# Mutating a minibinder against a Chitinophagaceae ATPase

Target, a Chitinophagaceae ATPase (possibly one domain of it): MKHNTQLKIALGVASVHTETSMWRYKAPKGEQGTQIDLLIDRQDLCINICEMKFSIDEFVISKSYATELENKLKVFRSNTGTRKTIFLTMVTTYGVKSIKNYPGLIQQEVKMDALFK

Starting design, a 72-residue minibinder: SEEEERERLIREAARVSVAAVRSGDDELHEEFKDVAADLLRFLASGLDPEDEREERRRIARRLRGILRRARA

In the starting model, binder helix 1 lay against target M112, L115, F116, F54 and I56. Helix 2 shared target F54 and covered strand residues including D37, L38, M52 and V91. All structures and changes in binding here were computed, and none was measured.

## Trial 1: A to H at position 13

Predicted binding was reduced relative to the starting design. Binder A13 had rested against target F54, and with histidine there the complex could not be modelled reliably. The site probably had too little room for a ring.

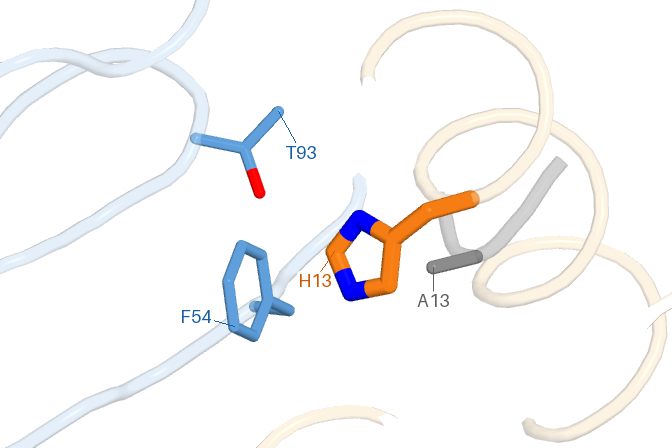
A to H at position 13 near target F54 and T93, with old side chains gray, new ones orange and target residues blue. The close-ups each come from a single predicted structure, whose polar contacts are dashed; the text goes by what most predictions agree on, which may be fewer bonds.

## Trial 2: S to A at position 17

This left predicted binding essentially unchanged, and the starting design stayed. Alanine lost the serine's contact with target F54, which apparently contributed little.

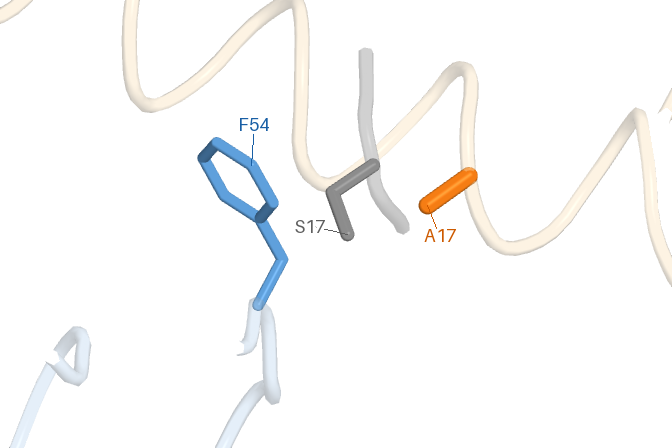
S to A at position 17 beside target F54.

## Trial 3: R to L at position 11, A to R at 13, L to Q at 40, L to S at 43

Together these reduced predicted binding and left the binder's placement uncertain. Binder L40 had sat among target L38, C50, M52 and V91, greasy surroundings for a polar glutamine. Arginine at 13 may also have crowded target F54.

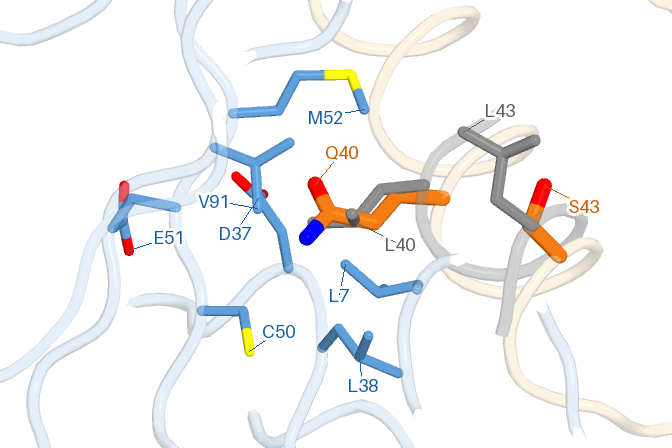
L to Q at 40 and L to S at 43, laid onto the earlier pose near target L7, L38, M52 and V91.

## Trial 4: A to F at position 14, A to L at 36, A to L at 44, G to D at 46

Predicted binding improved, and this became the running best. Where alanine had only grazed target F54, binder F14 met target T93, Y94, M112, D113 and F116. Binder L36 added target M52 and M112 to its F54 contact, and binder L44 moved from target L38 to L7, K8 and L11 as the binder shifted. Binder D46 made no lasting contact. Larger hydrophobic side chains plausibly buried more surface, though no single mutation could be credited.

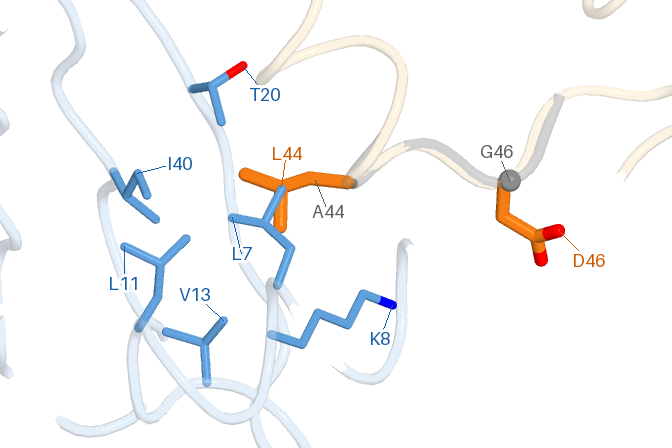
A to L at 44 and G to D at 46 near target L7, K8 and L11, with the old binder laid onto the new pose.

## Trial 5: E to D at position 7, R to A at 11, L to T at 36

Predicted binding held level, so the running best stayed. Binder D7 preserved the hydrogen bond to target H3, and binder T36 still reached target M52, F54 and M112. Alanine at 11 nearly lost target F116, suggesting that the arginine was dispensable.

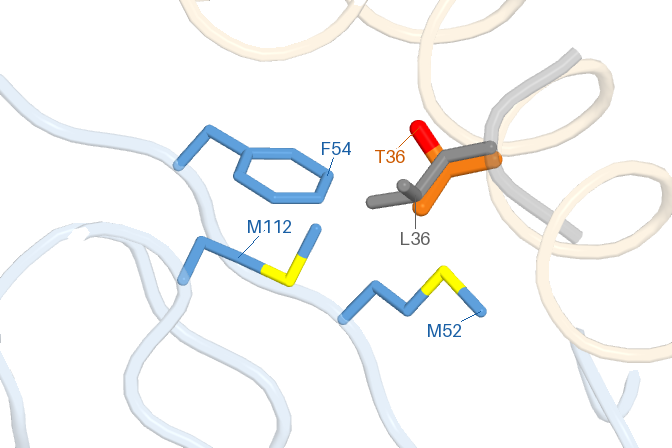
L to T at position 36 among target M52, F54 and M112.

## Trial 6: R to M at position 6, A to P at 37, L to Q at 40, R to L at 41

The result was a large reduction in predicted binding, with no dependable model of the complex. Glutamine again replaced binder L40, which now lay against target L7, L38 and V91, while binder R41 had touched target T20 and L38. Proline, lacking a backbone NH, may also have disrupted helix 2.

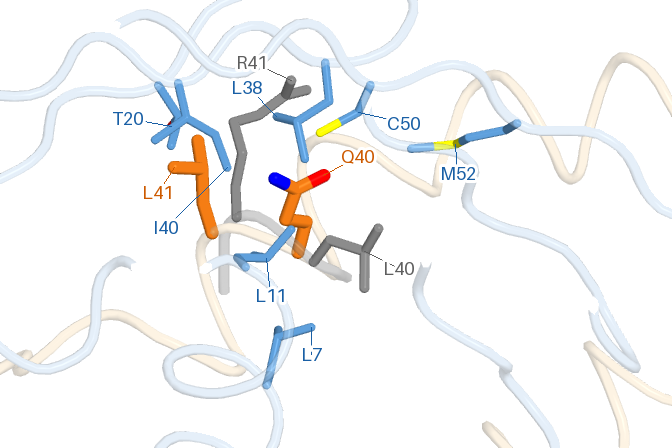
L to Q at 40 and R to L at 41, laid onto the earlier pose near target L7, T20 and L38.

## Trial 7: E to W at position 7, L to S at 43, L to S at 44

Predicted binding was sharply reduced, and no convincing pose emerged. Both binder leucines had covered target L7, with L44 also reaching K8 and L11. Small, polar serines probably left this patch bare, although tryptophan also replaced the glutamate that had hydrogen-bonded to target H3.

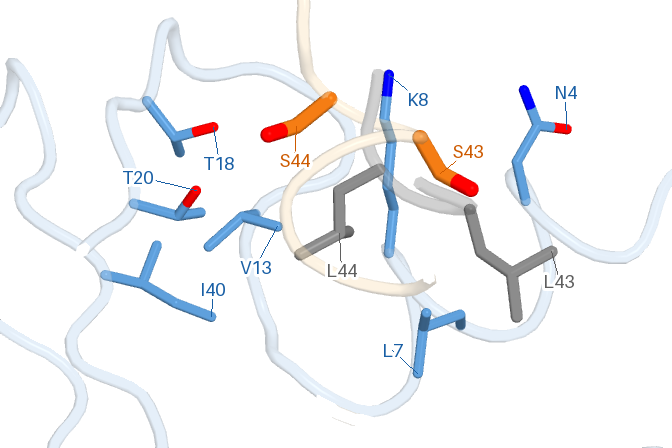
L to S at 43 and 44, laid onto the earlier pose near target N4, L7 and K8.

## Trial 8: E to L at position 3, R to M at 11, K to E at 33, L to A at 43

These mutations reduced predicted binding, leaving the pose in doubt. Binder K33 had lain on target M52 and F54, close to the like charge of K53. Glutamate might have eased that repulsion, but acidic target D37 was also nearby. Shortening binder L43, which had touched target L7, was another possible cause.

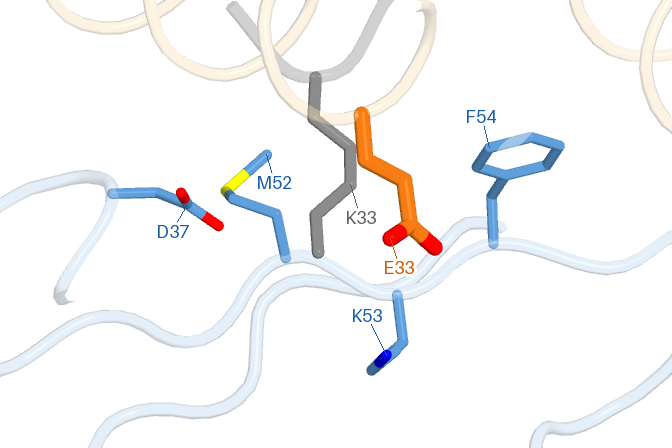
K to E at position 33 near target D37, M52, K53 and F54.

## Trial 9: I to A at position 10

Predicted binding improved greatly, making this the running best. Alanine gave up the isoleucine's contact with target H3 but kept L115 and F116. Elsewhere, binder E30 formed a salt bridge with target R24, and binder K33 reached target D37. The smaller side chain may have let the helices settle more comfortably.

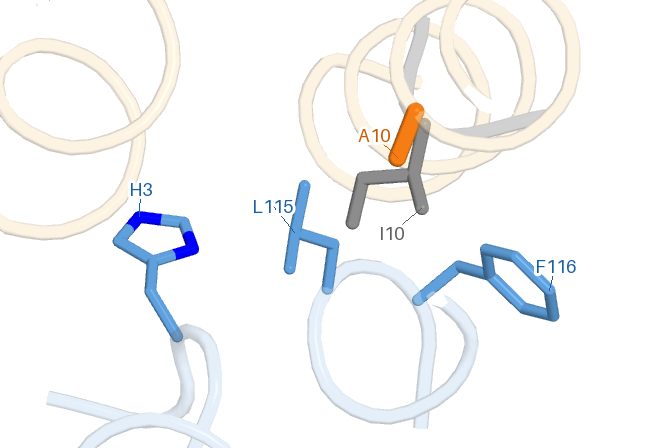
I to A at position 10 beside target H3, L115 and F116.

## Trial 10: V to A at position 21, E to A at 52, A to S at 60

This set improved predicted binding and was carried forward. Binder A21 touched target F54 and S55, as valine had, while binder V18 gained target Y94 and binder R22 gained target I56. Less bulk at 21 may have allowed a closer approach, but the helix 3 mutations, which made no lasting contact, could have acted indirectly.

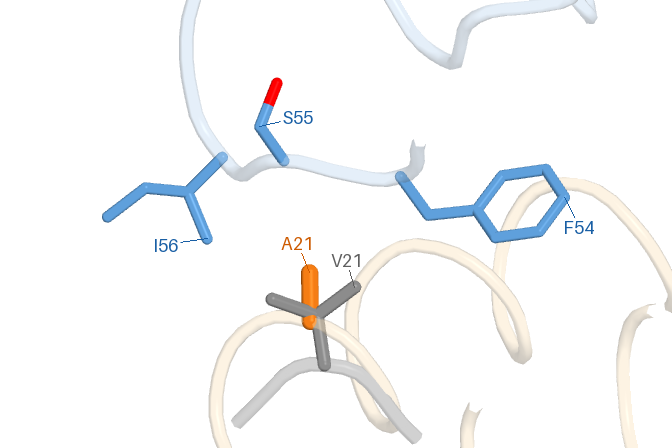
V to A at position 21 beside target F54, S55 and I56.

## Trial 11: R to V at position 11, A to V at 13, F to E at 32, D to K at 34

A steep reduction in predicted binding followed. Binder F32 had leaned on target F54, which glutamate scarcely reached. Binder D34 had formed salt bridges with target R24 and K26, whereas lysine lost them and brought a like charge. Neither new valine held a target contact. The lost aromatic packing and reversed charge were both plausible causes.

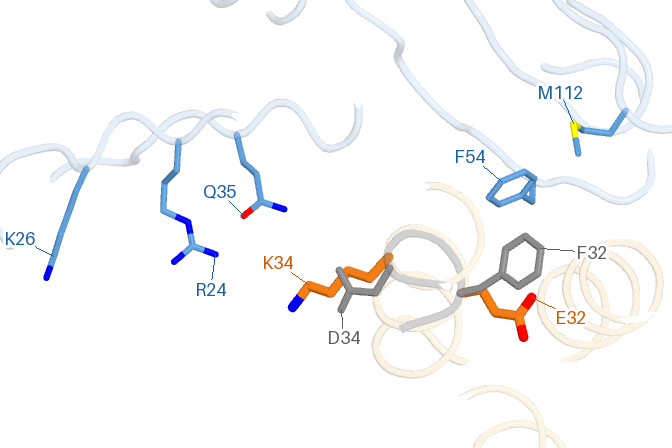
F to E at 32 and D to K at 34 near target F54, R24 and K26.

## Trial 12: E to G at position 5

Predicted binding was about the same, and the mutation was not kept. Neither residue engaged the target. Binder L43 merely traded its backbone hydrogen bond to target N4 for packing against it.

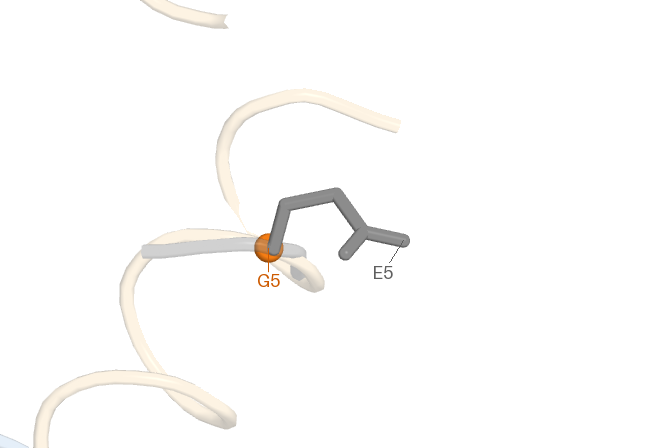
E to G at position 5, with no target residue close enough to draw.

## Trial 13: K to M at position 33, D to W at 34, L to D at 44

Predicted binding was heavily reduced, and the binder could not be placed with confidence. Binder K33 had paired with target D37, and binder D34 with target R24 and K26; neither replacement could form salt bridges. Aspartate at 44 probably also suited the largely nonpolar patch of target L7, K8 and M22 poorly.

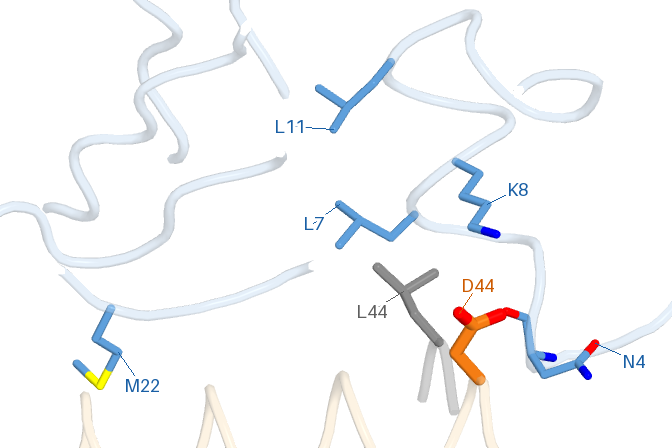
L to D at position 44 near target L7, K8 and M22.

## Trial 14: F to A at position 14, L to A at 44, D to G at 46

Restoring these starting residues greatly reduced predicted binding. Binder F14 had spanned target T93, Y94, M112 and F116, but alanine only brushed M112. Binder A44 likewise just skimmed target N4, L7 and M22. Since position 46 made no lasting contact either way, lost hydrophobic bulk was the likeliest explanation.

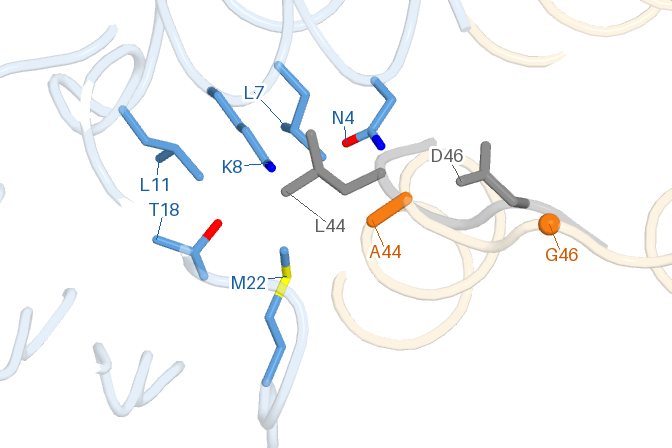
L to A at 44 and D to G at 46 near target L7, K8 and M22.

## Trial 15: A to I at position 10, F to A at 14, A to V at 21, A to E at 52

Here too, predicted binding was much reduced. Binder A14 retained only target F116. Binder I10 added target H3 and binder V21 added target I56, yet binder L39 and L40 lost target L115. Extra bulk at 10 and 21 apparently could not substitute for the ring at 14, and may itself have hurt.

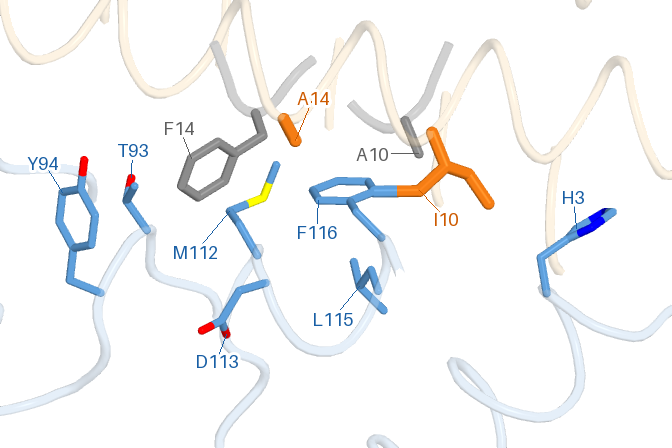
F to A at 14 and A to I at 10 near target H3, Y94, M112, L115 and F116.

## Trial 16: E to D at position 3, K to F at 33, L to Y at 39

The combination reduced predicted binding substantially. Binder F33 lay on target M52, K53 and F54 but lacked the lysine's salt bridge to D37. At 39, tyrosine contacted target F116 instead of L115, and position 3 lost a marginal touch on target H3. The rings may have displaced the binder, since its E30 also lost target R24.

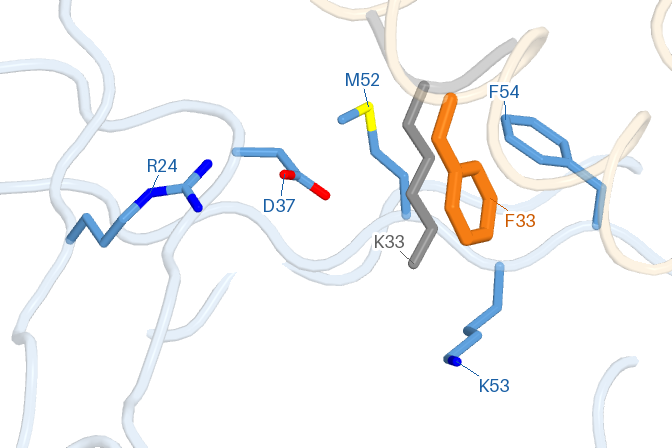
K to F at position 33 near target D37, M52, K53 and F54.

## Trial 17: E to R at position 7, D to S at 34, L to F at 36, A to I at 37

Little changed in predicted binding, and the running best stood. Binder F36 added target V91 and L115, binder I37 exchanged target R24 for M22, D37 and M52, and binder R7 settled on target F116. Binder S34 lost the salt bridges to target R24 and K26. Either new packing offset that loss or those bridges mattered little.

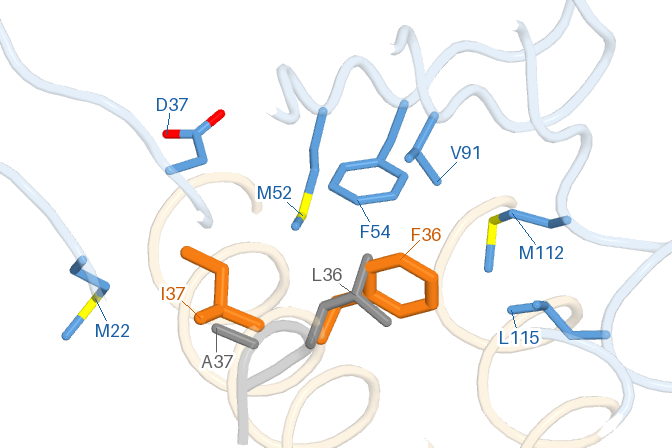
L to F at 36 and A to I at 37 among target M22, D37, M52, F54, V91, M112 and L115.

## Trial 18: D to E at position 51

Predicted binding was effectively unchanged, and the mutation was dropped. This helix 3 swap kept the negative charge, and neither residue engaged the target.

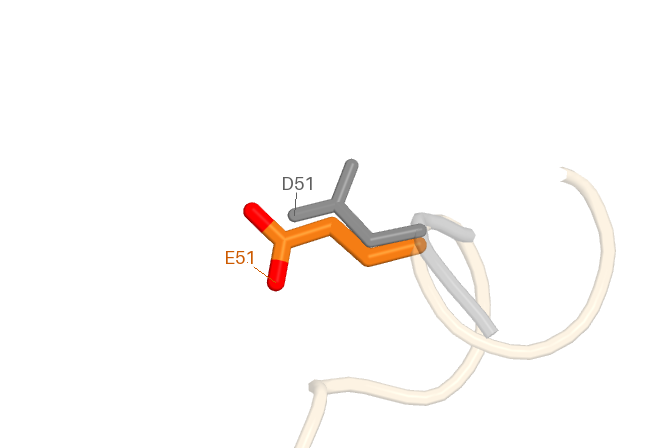
D to E at position 51, with no target residue close enough to draw.

## The final design

The best design came from trial 10 and included the mutations of trials 4 and 9. Its interface was modelled with confidence, and its predicted binding was greatly improved over the start.

Final sequence: SEEEERERLAREAFRVSVAAARSGDDELHEEFKDVLADLLRFLLSDLDPEDAREERRRISRRLRGILRRARA

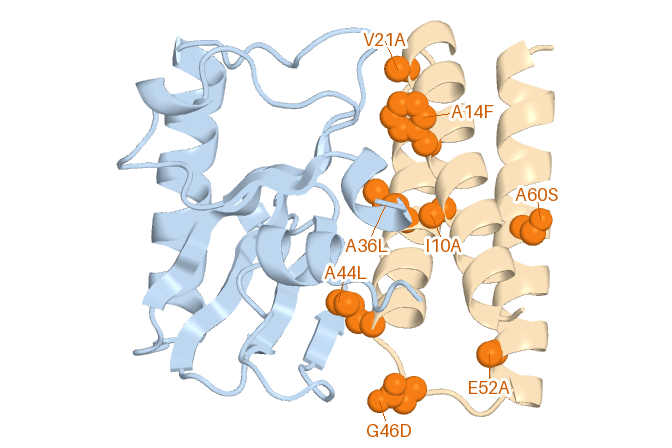
The final complex, with the target pale blue, the binder pale orange and side chains that differ from the start as orange spheres.

## What this target wants from a binder

The predictions favored large hydrophobic side chains at binder positions 14 and 44: phenylalanine against target T93, Y94, M112 and F116, and leucine against target L7, K8 and M22. They also favored keeping binder L39, L40 and L43 over the target L7 and L115 patch, and binder F32 on target F54. This evidence came from grouped mutations, so individual contributions remained uncertain.

Small side chains were favored elsewhere. Alanine at binder position 10, facing target L115 and F116, gave the clearest single gain. Alanine also suited position 13, where every larger residue came with reduced predicted binding, and possibly 21.

Charge pairing looked useful but less certain. Every variant replacing binder K33, the partner of target D37, fared worse, whereas one lacking D34's salt bridges to target R24 and K26 held level. Binder position 36 accepted threonine, leucine or phenylalanine, and the changes at 5, 17 and 51 made little difference.

The predictions argued against polar residues at binder positions 32, 40, 43 and 44, alanine at 14, added bulk at 10 or 13, and probably positive charge at 34.